Reading a Nanobody Interface on 5-Oxoprolinase Subunit A

The target is 5-oxoprolinase subunit A, shown here as a sequence that may be one domain of it. The binder is a nanobody, a single antibody domain that makes contact largely through three loops, CDR1 to CDR3. Numbering runs sequentially along each chain as shown.

Target sequence: MTRVDLNADMGESFGPWKMGDDDSLLKIITSANIACGFHAGDPDVMAKTMALAAENGVGIGAHPGFPDLQGFGRRNMKVPHDSLRNLVRYQLGAALGMARAVGTQVRHLKLHGALANMCSVDQDMARACYQGALDVDPDIIIMVLAVTKQEQAVRELGCKWVGEIFADRAYNDDGTLVDRALPGAVIHDPDLAGPRMLKMVRAGAIITESGKHLETSVDTICLHGDGPTAVQIARSVRACLEEGGVSVTAFER

Starting binder sequence: QVQLVESGGGLVQSGDSLRLSCTASGRTVGILSMGWYRQAPGKRRELVADIFLDGSTIYADSVKGRFTISRDNTKDTVYLQMNSLKPEDTAVYYCNAESWRLQASYWGKGTQVTVSS

The site on the target combines helices, strands and loops. Its helices supply positive charge (R196, K199, R202) beside greasy L192 and M200. Its strands run from I207 through G211, K212 and H213 to E215, and nearby loops add I187, E209 and S210. In the starting design, the binder's W100 sits among L192, R196, M200 and I207, its D50 and E98 pair with K199, and its R44 pairs with E243. Every structure and outcome below is computed by a model; none is measured in a laboratory.

1. Start in CDR2 with a single edit, S56R. The binder's S56 hydrogen-bonds to the target's H213 and rests against it. Does the S56R variant gain or lose affinity for the target compared with the best design so far? It gains predicted affinity, by a large margin, and is carried forward. R56 still lies against H213 and now forms a salt bridge with the target's E215. The likely reason is charge: arginine offers E215 a positive partner, which serine cannot.

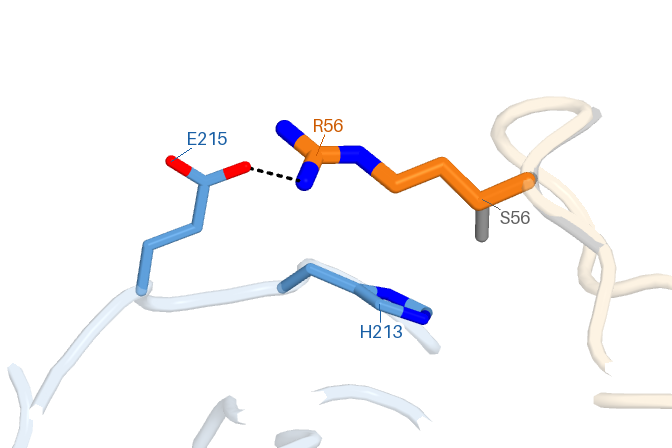
Close-up of S56R, with the old side chain in gray, the new one in orange and the target's H213 and E215 in blue. In every panel, a dashed line is a polar contact in that particular model; only those that persist from model to model count as bonds in the text.

2. Next comes I58D, also in CDR2. The binder's I58 lies against K199, R202 and A203 on the target. Does the variant bind more tightly than the best design so far? No, it is predicted to bind less tightly, so I58 stays. D58 makes a salt bridge with R202, but the binder's D61 loses its own salt bridge with that residue, and D50 no longer lies against K199. One acid seems to replace another at R202, at the cost of isoleucine's greasy contacts.

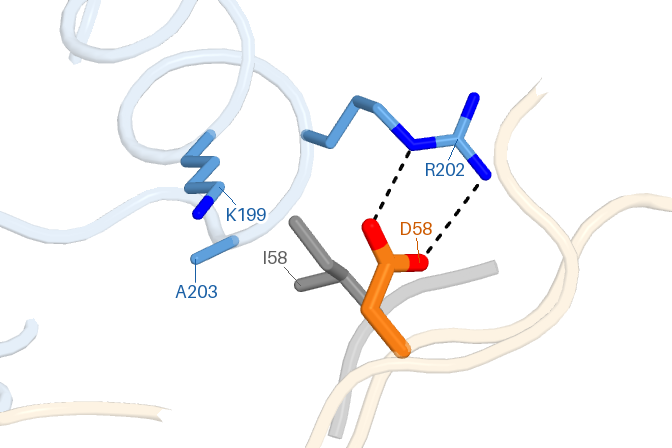
Close-up of I58D beside the target's K199, R202 and A203.

3. Now two edits together, D54A+W100V. The binder's D54, in CDR2, lightly touches the target's G211, K212 and H213, while W100, in CDR3, fills the pocket lined by L192, R196, M200 and I207. Do these edits damage binding to the target? They do; predicted binding suffers badly, and both are dropped. The model gives no reliable placement for the variant, so its new contacts cannot be read. A plausible reason is that alanine lacks aspartate's charge and valine lacks tryptophan's broad aromatic surface, but the pair cannot be split.

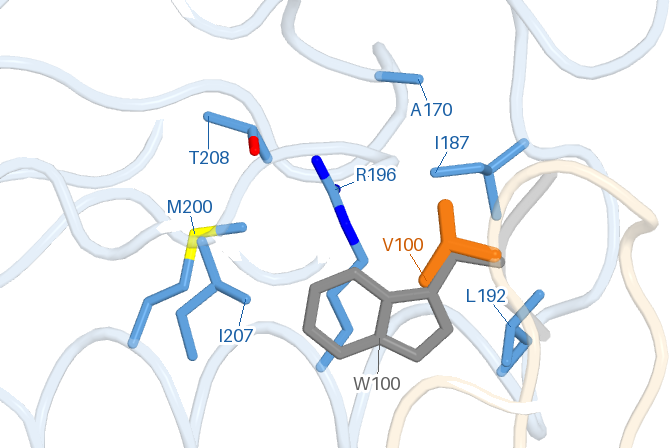
Close-up of W100V among the target's A170, I187, L192, R196, M200, I207 and T208.

4. L32T+S99N touches CDR1 and CDR3. The binder's L32 lies against the target's G211, and S99 has no steady contact with the target. Does this pair make the binder stickier? Yes, it is predicted to be stickier, and both edits are carried forward. T32 hydrogen-bonds to the backbone of the target's E209, while N99 still makes no steady contact. D54 gains contacts with K212 and the backbone of H213, though W100 lets go of L192. Threonine's polar side chain probably suits the exposed backbone better than leucine's, but the two edits were not tested apart.

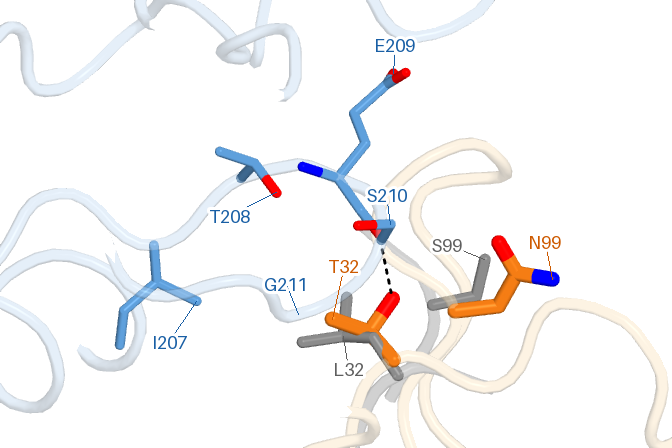
Close-up of L32T and S99N near the target's I207, T208, E209, S210 and G211.

5. Consider L53I+R101N+S105D. The binder's L53 lies against the target's S210, R101 lies against E209, and S105 has no steady partner. Does the variant gain or lose affinity? It loses predicted affinity, and the best design so far stands. I53 makes only light contact with S210 and G211, N101 hydrogen-bonds to the backbone of E209, and D105 still finds no steady partner. Meanwhile T32 loses its own bond to the E209 backbone, and F52 pulls away from G211. The contacts show a trade, not a clear culprit.

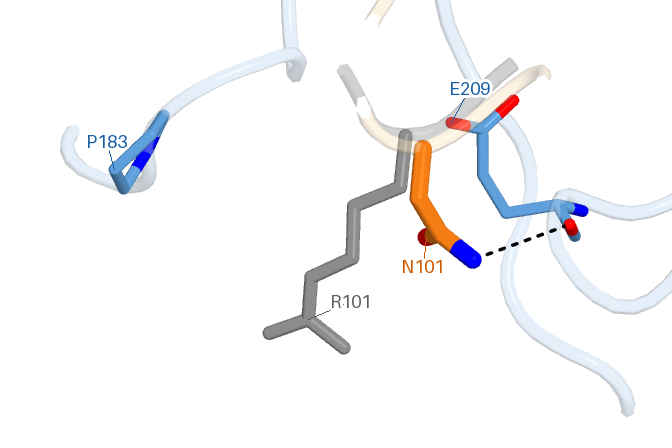
Close-up of R101N beside the target's P183 and E209.

6. T32S+S33Y+R56N spans CDR1 and CDR2. The binder's T32 hydrogen-bonds to the backbone of the target's E209, S33 only brushes K199, and R56 lies against H213 and E215 with a salt bridge to E215. Does this variant bind more tightly than the best design so far? No, it is predicted to bind far less tightly, and it is set aside. S32 keeps the backbone bond and Y33 gains contact with K199, but N56 keeps only H213. Neutral asparagine cannot replace arginine's charge opposite E215, a likely part of the loss, though three edits share the blame.

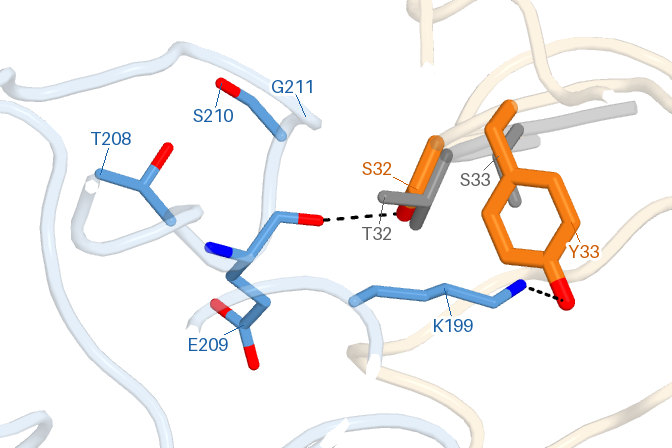
Close-up of T32S and S33Y near the target's K199, T208, E209, S210 and G211.

7. L53I+Y59R+E98W again mixes loops. The binder's L53 lies against the target's S210, Y59 grazes R202, and E98, in CDR3, forms a salt bridge with K199. Do these edits damage binding? They do; predicted binding falls sharply, and none is kept. I53 moves to G211, R59 has no steady contact, and W98 lies against R196 and K199. Y59R adds positive charge and E98W removes negative charge, both probably unhelpful beside a patch already rich in lysine and arginine. The share owed to each edit is unknown.

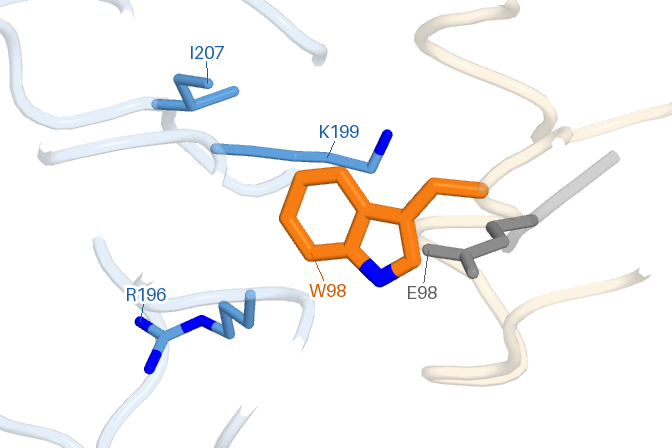
Close-up of E98W beside the target's R196, K199 and I207.

8. Try L53F+R101G. The binder's L53 lies against the target's S210, and R101 against E209. Is the binder now stickier to the target? It is predicted to be about equally sticky, so the best design so far keeps its place. F53 makes light contact with S210 and G211, G101 grazes P183, G184 and E209, and E98 loses its salt bridge with K199. Either these contacts matter little here or the two edits offset each other; the pair cannot say which.

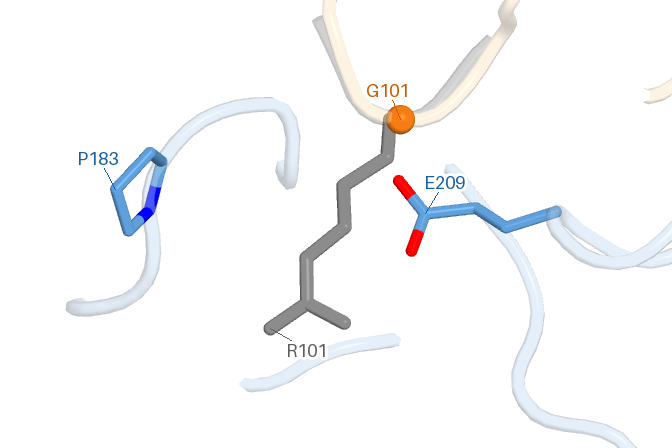
Close-up of R101G beside the target's P183 and E209.

9. L53M+R56K+W100Y changes three contact positions. The binder's L53 lies against the target's S210, R56 pairs with E215 and rests on H213, and W100 lies against R196, M200 and I207. Does the variant gain or lose affinity? It gains predicted affinity and is carried forward. M53 touches S210 and G211 only lightly, K56 keeps both the H213 contact and the E215 salt bridge, and Y100 exchanges M200 for E209. Lysine's positive charge probably explains why R56K is tolerated, but nothing here isolates the source of the gain.

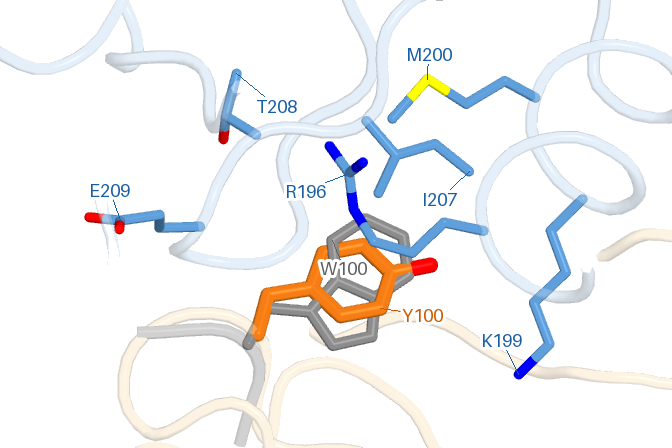
Close-up of W100Y near the target's R196, K199, M200, I207, T208 and E209.

10. The next variant is M53G+I58D+Y100W. The binder's M53 grazes the target's S210 and G211, I58 lies against K199, R202 and A203, and Y100 against R196, I207 and E209. Does it bind more tightly than the best design so far? Yes, it is predicted to bind more tightly, and all three edits are carried forward. G53 still grazes the same residues, D58 forms a salt bridge with R202, and W100 regains M200. Aspartate's charge suits R202, yet I58D alone lost in an earlier design, so its value seems to depend on its surroundings.

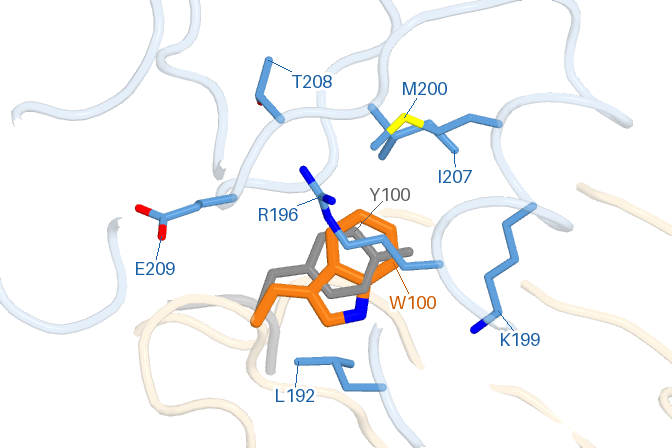
Close-up of Y100W near the target's L192, R196, K199, M200, I207, T208 and E209.

11. A single edit, G53I, tests CDR2. The binder's G53 makes only light contact with the target's S210 and G211. Does this edit damage binding? It does; predicted binding suffers greatly, and G53 stays. No reliable placement emerges, so the contacts cannot explain the drop. Isoleucine is bulkier and stiffer than glycine, which may make this stretch of loop harder to accommodate.

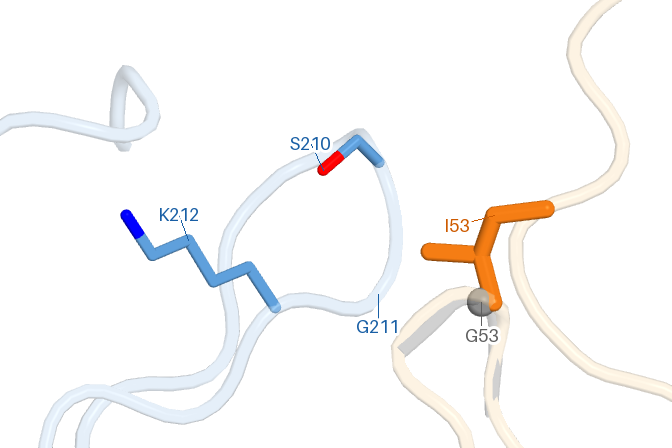
Close-up of G53I, laid onto the earlier design's pose, near the target's S210, G211 and K212.

12. G53L+D58I+S105Y follows. The binder's G53 grazes the target's S210 and G211, D58 pairs with R202, and S105 has no steady contact. Is this binder stickier? No, it is predicted to be less sticky, and the edits are dropped. L53 lies against S210, I58 against K199, R202 and A203, and Y105 against L192. Yet the backbone bonds from D54 to G211 and from Y59 to R202 disappear. Isoleucine cannot answer R202's charge, a possible factor, and added contacts evidently do not guarantee a better prediction.

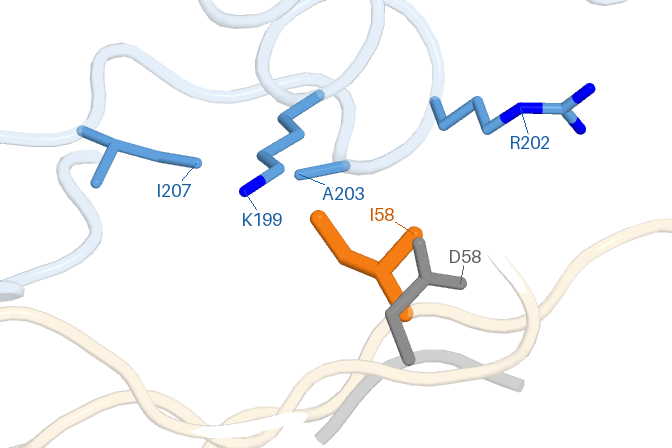
Close-up of D58I near the target's K199, R202, A203 and I207.

13. T32W+D54E alters CDR1 and CDR2. The binder's T32 contacts the target's E209 and hydrogen-bonds to its backbone, while D54 contacts G211, K212 and H213, with hydrogen bonds to G211 and H213. Does the variant gain or lose affinity? It loses a great deal of predicted affinity, and the best design so far remains. W32 finds no steady contact. E54 shifts to S210 and K212 and comes close to the target's D173, while K56 loses its salt bridge with E215. Glutamate keeps the charge but is longer, and repulsion from D173 probably hurts, though T32W may contribute.

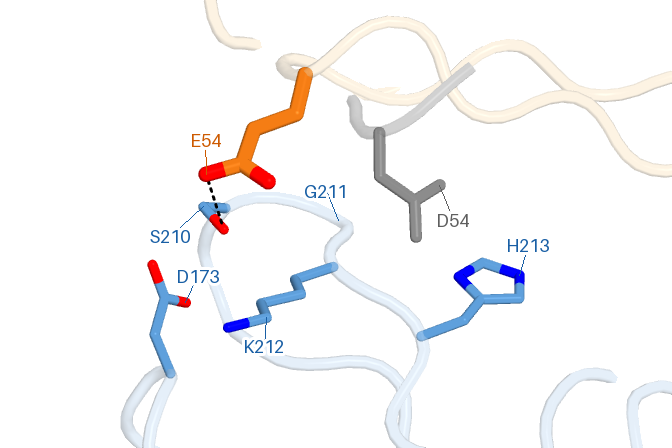
Close-up of D54E near the target's D173, S210, G211, K212 and H213.

14. Finally, T32N stands alone. The binder's T32 contacts the target's E209 and hydrogen-bonds to its backbone. Does the variant bind more tightly? No, it is predicted to bind just as tightly, so T32 stays. N32 lies against S210 instead. Both side chains are small and polar, which may be why either serves.

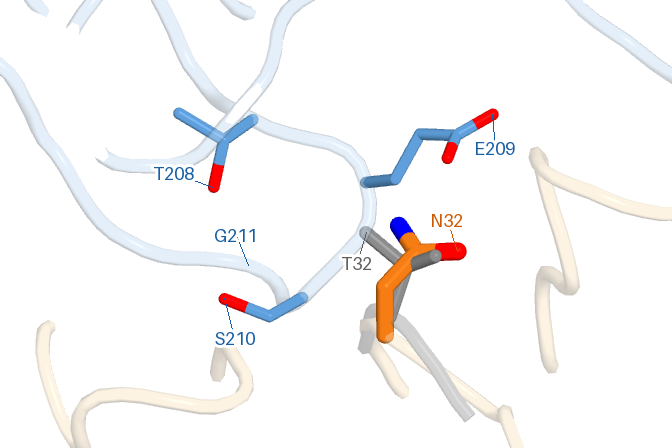
Close-up of T32N near the target's T208, E209, S210 and G211.

The overall best is therefore the variant from paragraph 10, predicted to bind far better than the start. It differs from the start by L32T, L53G, S56K, I58D and S99N; position 100 is tryptophan again.

Final binder sequence: QVQLVESGGGLVQSGDSLRLSCTASGRTVGITSMGWYRQAPGKRRELVADIFGDGKTDYADSVKGRFTISRDNTKDTVYLQMNSLKPEDTAVYYCNAENWRLQASYWGKGTQVTVSS

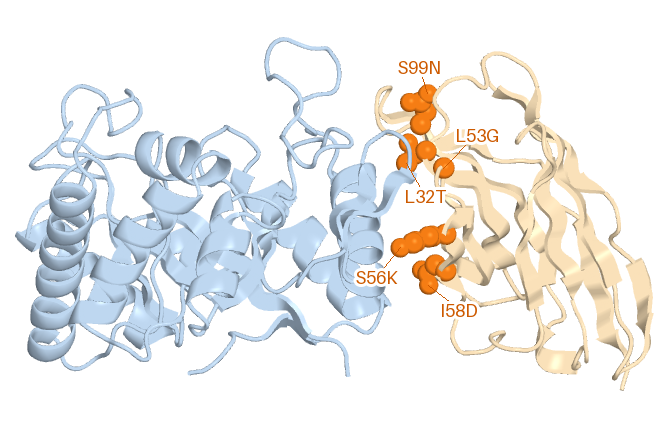
The whole final complex, with the target in pale blue, the binder in pale orange and the side chains that differ from the start as orange spheres.

What does this target want from a binder? The predictions favor a positive side chain at 56, facing E215: arginine alone brings a large gain, lysine sits in improved designs, and neutral asparagine appears in a variant that falls badly. They favor aspartate at 54, near G211 and H213, since alanine and the longer glutamate both appear in steep losses, each with a second edit. At 100, an aromatic residue suits the pocket of R196, M200 and I207; tryptophan and tyrosine both appear in improved designs, while valine shares in a large loss. At 32, small and polar threonine or asparagine serves about equally well, and tryptophan is a risk. Glycine at 53 works in the final design, where isoleucine is clearly harmful. Aspartate at 58 can answer R202, but only with the right neighbors. Among positions never edited, D50 pairs with K199, R44 pairs with E243, and F52 reaches K199, I207, G211 and H213, so all three look worth keeping. Be wary, too, of adding positive charge or removing acids near K199 and R202, although that lesson rests on edits made together.